Scientist: How does a helical minibinder grip a site made mostly of loops, where charged and polar groups are interspersed with proline and methionine? The target is a C39 family peptidase from Acidobacteriota.

Target sequence: MPITTIQNVPLLPQPTDGVCWMKSAQMVYQWSQTSGNKGMKDPMSDSGFKTRYENNGDWWAGHNGILARTFNMKTHSSLSMDYDSLNKFMTKHGPVWTGLKKNWGGHNHGHVVVICGVADTGVLIHDPEPMNKGTAMWLTWDQINKAIKGITDADFQFLTAV

Starting binder: SKLKKYLKKKVPKTVKGMSKKDAKTFKKLLKDQVKIIKKYYKEDGSKESYSEYYKVRDKAKAEFKKMGPNGAKNKAAYGKVVMPINKIVSQ

Colleague: It must offer the polar groups partners worth trading water for, while fitting the nonpolar patches. All structures and outcomes here are computed predictions about the interface, not measurements.

Scientist: With the starting design as the reference, what does Y41N+Y50W+M83L do?

Colleague: Binder Tyr41 hydrogen-bonds to target Asn132. Tyr50 rests against target His107 and bonds to Glu129, while Met83 covers target Pro15, Thr16, Tyr53, Glu54 and Asn56. The variant comes out far behind in the prediction. No reliable binding arrangement emerges, and no single substitution can be blamed.

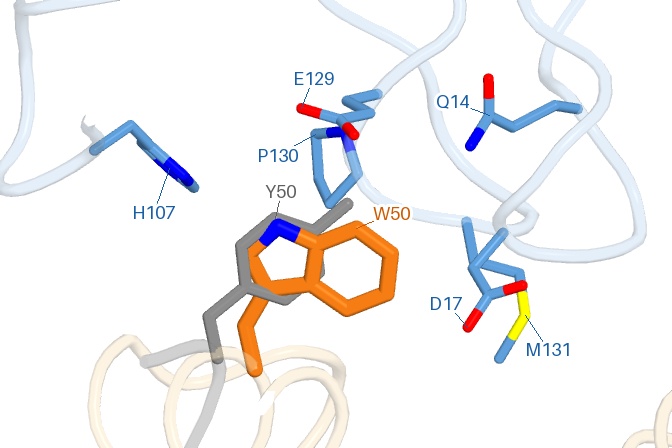
Y50W near target His107, Glu129 and Met131, with the old side chain gray, the new one orange and target residues blue. Only one of the repeated predictions is pictured each time, with dashes for its possible hydrogen bonds; the text counts only contacts that most of the models share.

Scientist: And K47Q+K80L?

Colleague: Lys47 lies against target Gly105, and Lys80 grazes target Glu54 and Asn55. Predicted affinity is much lower. The binder's placement becomes uncertain, which those modest contacts hardly explain.

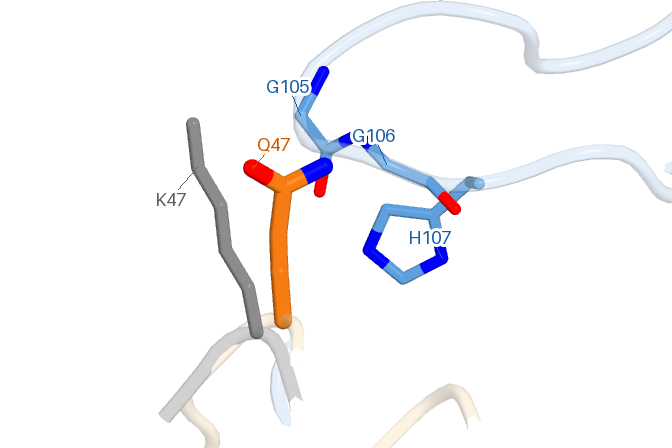
K47Q, overlaid on the reference pose, beside target Gly105, Gly106 and His107.

Scientist: What about Y41E+K61V?

Colleague: Tyr41 bonds to target Asn132, and Lys61 forms a salt bridge with target Asp58. The pair is strongly disfavored by the calculation. There is no dependable docking, perhaps because both polar links are disrupted.

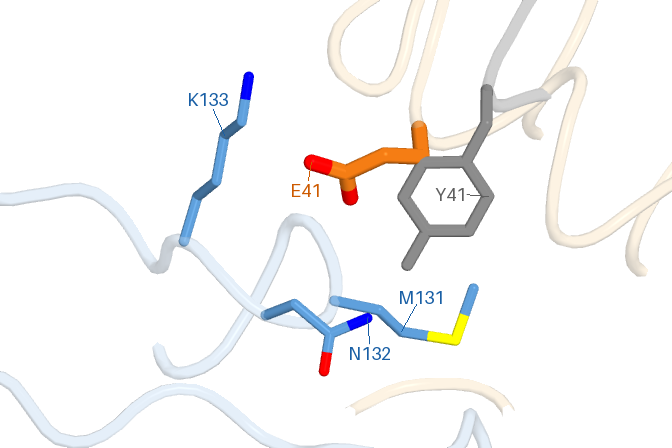
Y41E near target Met131, Asn132 and Lys133.

Scientist: How does Y50E+K80R+N86H fare?

Colleague: Tyr50 meets target His107 and Glu129, Lys80 skims target Glu54 and Asn55, and Asn86 leans on target Met131. This variant is far less likely to bind, by the model. Its position is unresolved. Glu50 might repel target Glu129, though that substitution is not isolated.

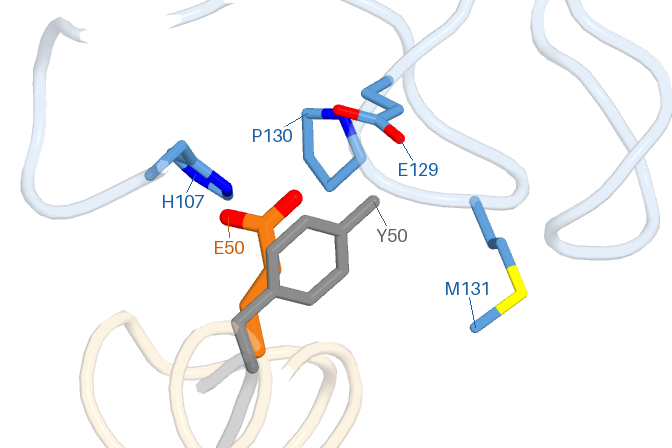
Y50E beside target His107, Glu129 and Met131.

Scientist: What happens with K47D alone?

Colleague: It replaces the lysine against target Gly105. Predicted affinity is higher, and this becomes the reference. Asp47 touches both Gly105 and Gly106 of the target, so a short, acidic side chain may fit this glycine loop more closely.

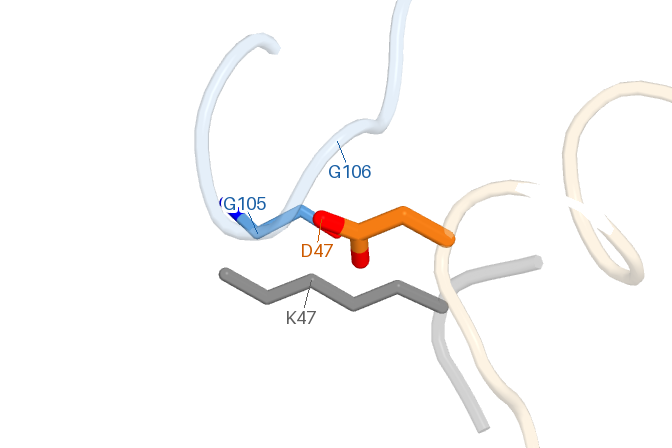
K47D next to target Gly105 and Gly106.

Scientist: And R57Q+M83E?

Colleague: Arg57 forms salt bridges with target Asp17 and Asp58, and Met83 covers the patch around target Pro15. The variant is expected to be a much weaker binder. No trustworthy complex is predicted. Removing a positive charge beside aspartates could be costly, as could burying a carboxylate near target Glu54.

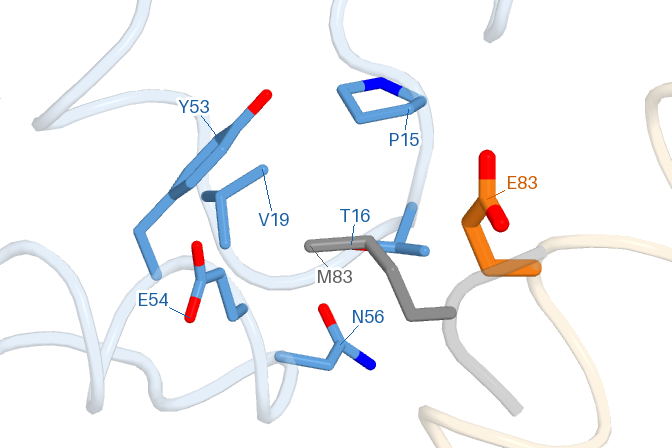
M83E among target Pro15, Thr16, Tyr53 and Glu54.

Scientist: What does Y50L do?

Colleague: Tyr50 sits against target His107 and Glu129, hydrogen-bonding to the latter. Leucine is favored by the calculation and is carried forward. It keeps both contacts without that bond, while binder Asp47 and Ser51 gain hydrogen bonds to target His107. The smaller side chain may let its neighbors settle closer.

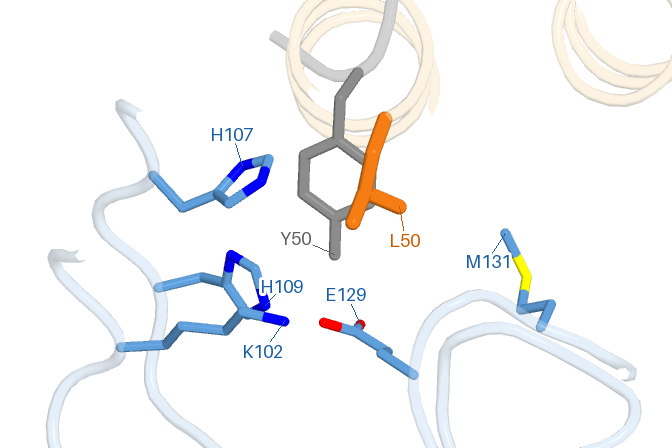
Y50L near target His107, His109, Glu129 and Met131.

Scientist: What about K80R+N86H on that background?

Colleague: Here Lys80 rests on target Asn55, and Asn86 only brushes target Pro15, Thr16, Met131 and Asn132. The pair comes out ahead in the prediction and joins the reference. Arg80 hydrogen-bonds to target Asn55, His86 lies against target Thr16 and Met131, and binder Lys75 pairs with target Asp58. These gains apparently outweigh lost packing of Arg57 on target Asp17 and Met83 on target Tyr53. This also casts suspicion on Y50E in the earlier triple, although the background differed.

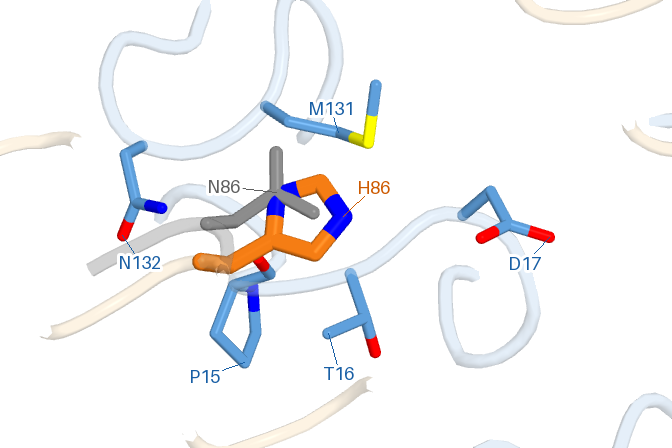
N86H beside target Pro15, Thr16 and Met131.

Scientist: How about D47F+R57Q+M83L?

Colleague: Asp47 bonds to target His107, Arg57 pairs with target Asp17, and Met83 covers target Pro15 and its surroundings. Predicted affinity is far lower, with no convincing placement. Both variants containing R57Q suffer, suggesting that the salt bridge matters, but neither isolates it.

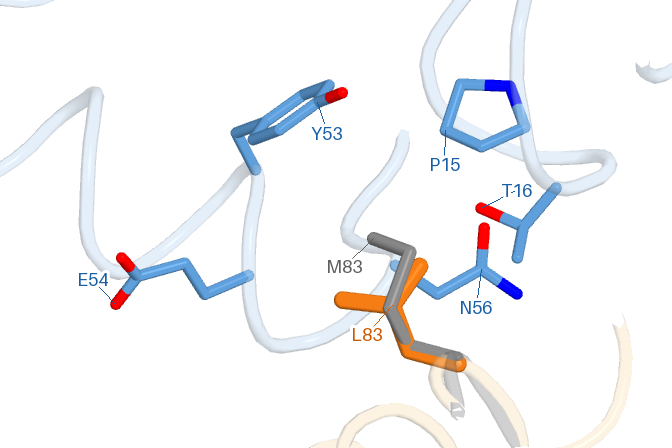
M83L, overlaid on the reference pose, near target Pro15, Thr16 and Glu54.

Scientist: And Y41F?

Colleague: That removes the hydroxyl from the tyrosine bonded to target Asn132. The variant is expected to be a far weaker binder. Phe41 still touches that asparagine but cannot hydrogen-bond to it. Arg80 also loses its bond to target Asn55, and Met83 its contact with target Pro15. The hydroxyl seems to help position the wider interface.

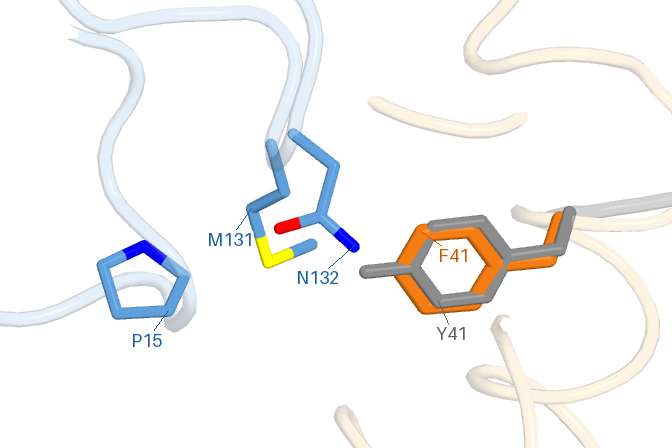
Y41F near target Pro15, Met131 and Asn132.

Scientist: What does L50H give?

Colleague: Leu50 nestles against target His107 and Glu129. Histidine is heavily disfavored by the calculation. It hydrogen-bonds to target His107 and His109, but binder Asp47 and Ser51 lose their bonds to target His107, and Arg80 its bond to target Asn55. The new bonds may displace a more useful network.

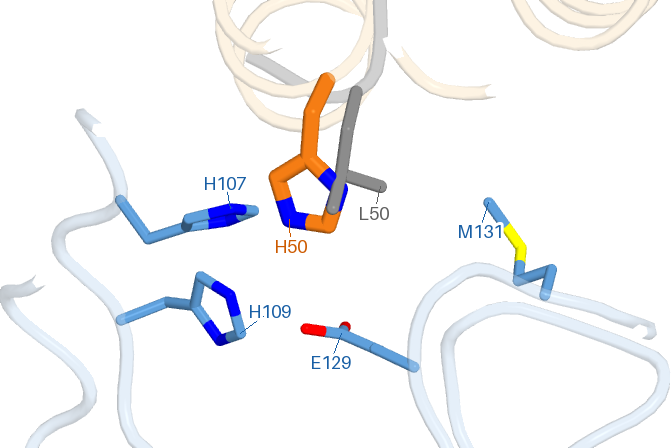
L50H among target His107, His109 and Glu129.

Scientist: And G45M?

Colleague: Gly45, in a binder loop, makes only glancing contact with target Pro130. Predicted affinity is essentially unchanged, so the reference stays. Met45 reaches target Lys133 and Arg57 regains packing on target Asp17, but binder Asp44 loses its salt bridge to that lysine and Met83 leaves target Pro15. Gains and losses plausibly cancel.

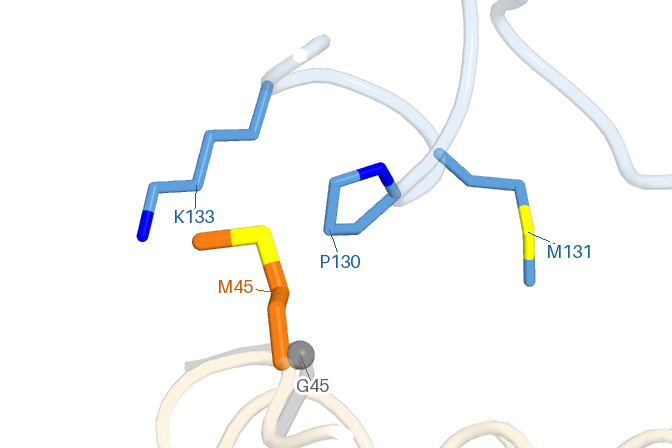
G45M beside target Pro130, Met131 and Lys133.

Scientist: What about A76M?

Colleague: Ala76 just reaches target Asn55. The variant is much less likely to bind, by the model. Met76 lies against that asparagine, and Arg57 gains packing on target Asp17, so the contacts don't explain the result.

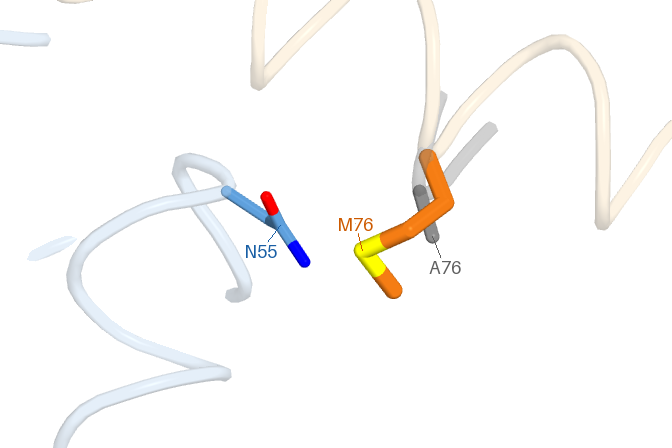
A76M next to target Asn55.

Scientist: How does Y40I+Y53Q fare?

Colleague: Both binder tyrosines press against target Met131. Tyr40 also bonds to its backbone, and binder Tyr53 bonds to target Asp17. The variant falls far behind in the prediction, without a reliable bound structure. The replacements probably cannot reproduce that combination of ring packing and hydrogen bonding, though their separate effects are unknown.

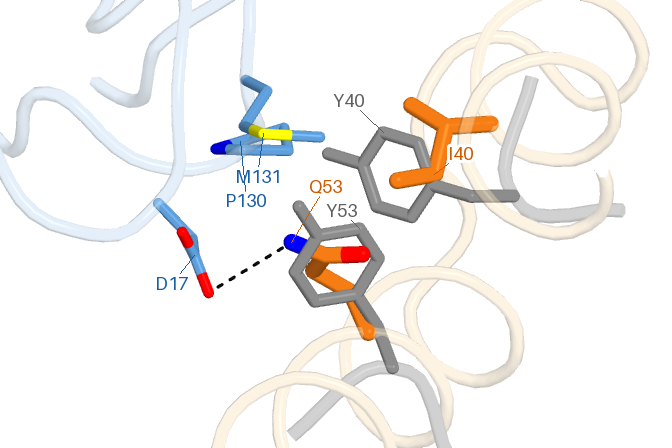
Y40I+Y53Q near target Asp17, Pro130 and Met131.

Scientist: And G45M+N74Y+M83F?

Colleague: Gly45 grazes target Pro130, Asn74 has no consistent target partner, and Met83 touches target Pro15, Thr16, Glu54 and Asn56. This variant is expected to be a stronger binder and becomes the reference. Phe83 exchanges target Asn56 for target Tyr53, and Tyr74 makes no lasting contact. Met45 again meets target Lys133 as Asp44's salt bridge disappears. Binder Tyr40 and Leu50 gain packing on target Pro130, and Leu50 on target Met131 too. Since G45M alone is neutral, an aromatic ring against proline and tyrosine is a plausible explanation, but M83F is not isolated.

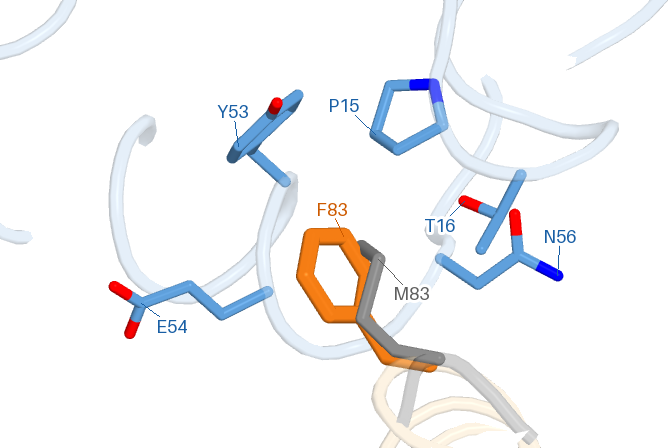
M83F among target Pro15, Thr16, Tyr53 and Glu54.

Scientist: What does D47N+R57E do?

Colleague: Asp47 touches target Gly105 and bonds to His107, while Arg57 pairs with target Asp17. Predicted affinity is much lower, and the binder has no well-defined position. Glu57 probably repels that aspartate, though neutralizing Asp47 may contribute.

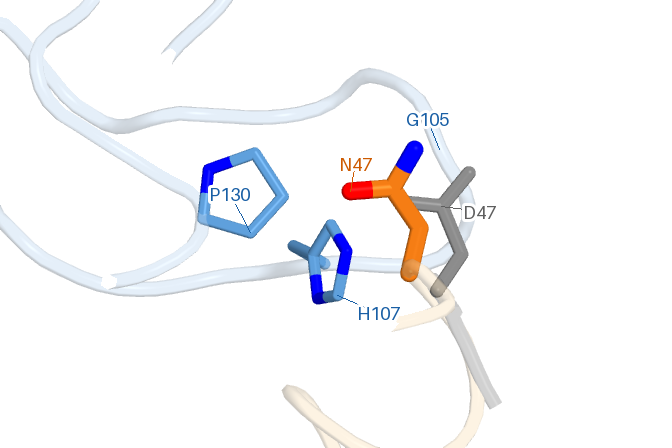
D47N, overlaid on the reference pose, near target Gly105, His107 and Pro130.

Scientist: Which design is best overall?

Colleague: The one carrying G45M+K47D+Y50L+N74Y+K80R+M83F+N86H. It comes out far ahead of the start in the prediction, with a confidently modelled interface.

Its sequence: SKLKKYLKKKVPKTVKGMSKKDAKTFKKLLKDQVKIIKKYYKEDMSDESLSEYYKVRDKAKAEFKKMGPNGAKYKAAYGRVVFPIHKIVSQ

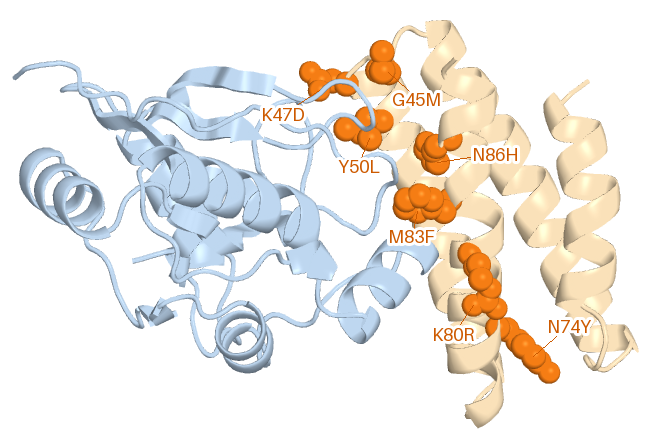
The whole final complex, with the target pale blue, the binder pale orange and side chains that differ from the start as orange spheres.

Scientist: So what does this target want from a binder?

Colleague: The predictions favor well-placed polar partners around close packing. Single substitutions give the clearest evidence: tyrosine at binder position 41 for target Asn132, aspartate at 47 beside the target's glycine loop, and compact, nonpolar leucine at 50, leaving Asp47 and Ser51 to bond with target His107.

Contacts and combined substitutions also support binder Tyr40 and Tyr53 around target Met131, Tyr54 bonding to target Glu129, and positive charges at 57, 61 and 75 facing target Asp17 and Asp58. They favor Arg80 for target Asn55, and rings at 83 and 86 over target Pro15 and Thr16.

The predictions argue against removing Tyr41's hydroxyl, or placing histidine at 50 or methionine at 76. More tentatively, avoid acidic side chains at 50, 57 and 83, where the target presents carboxylates of its own.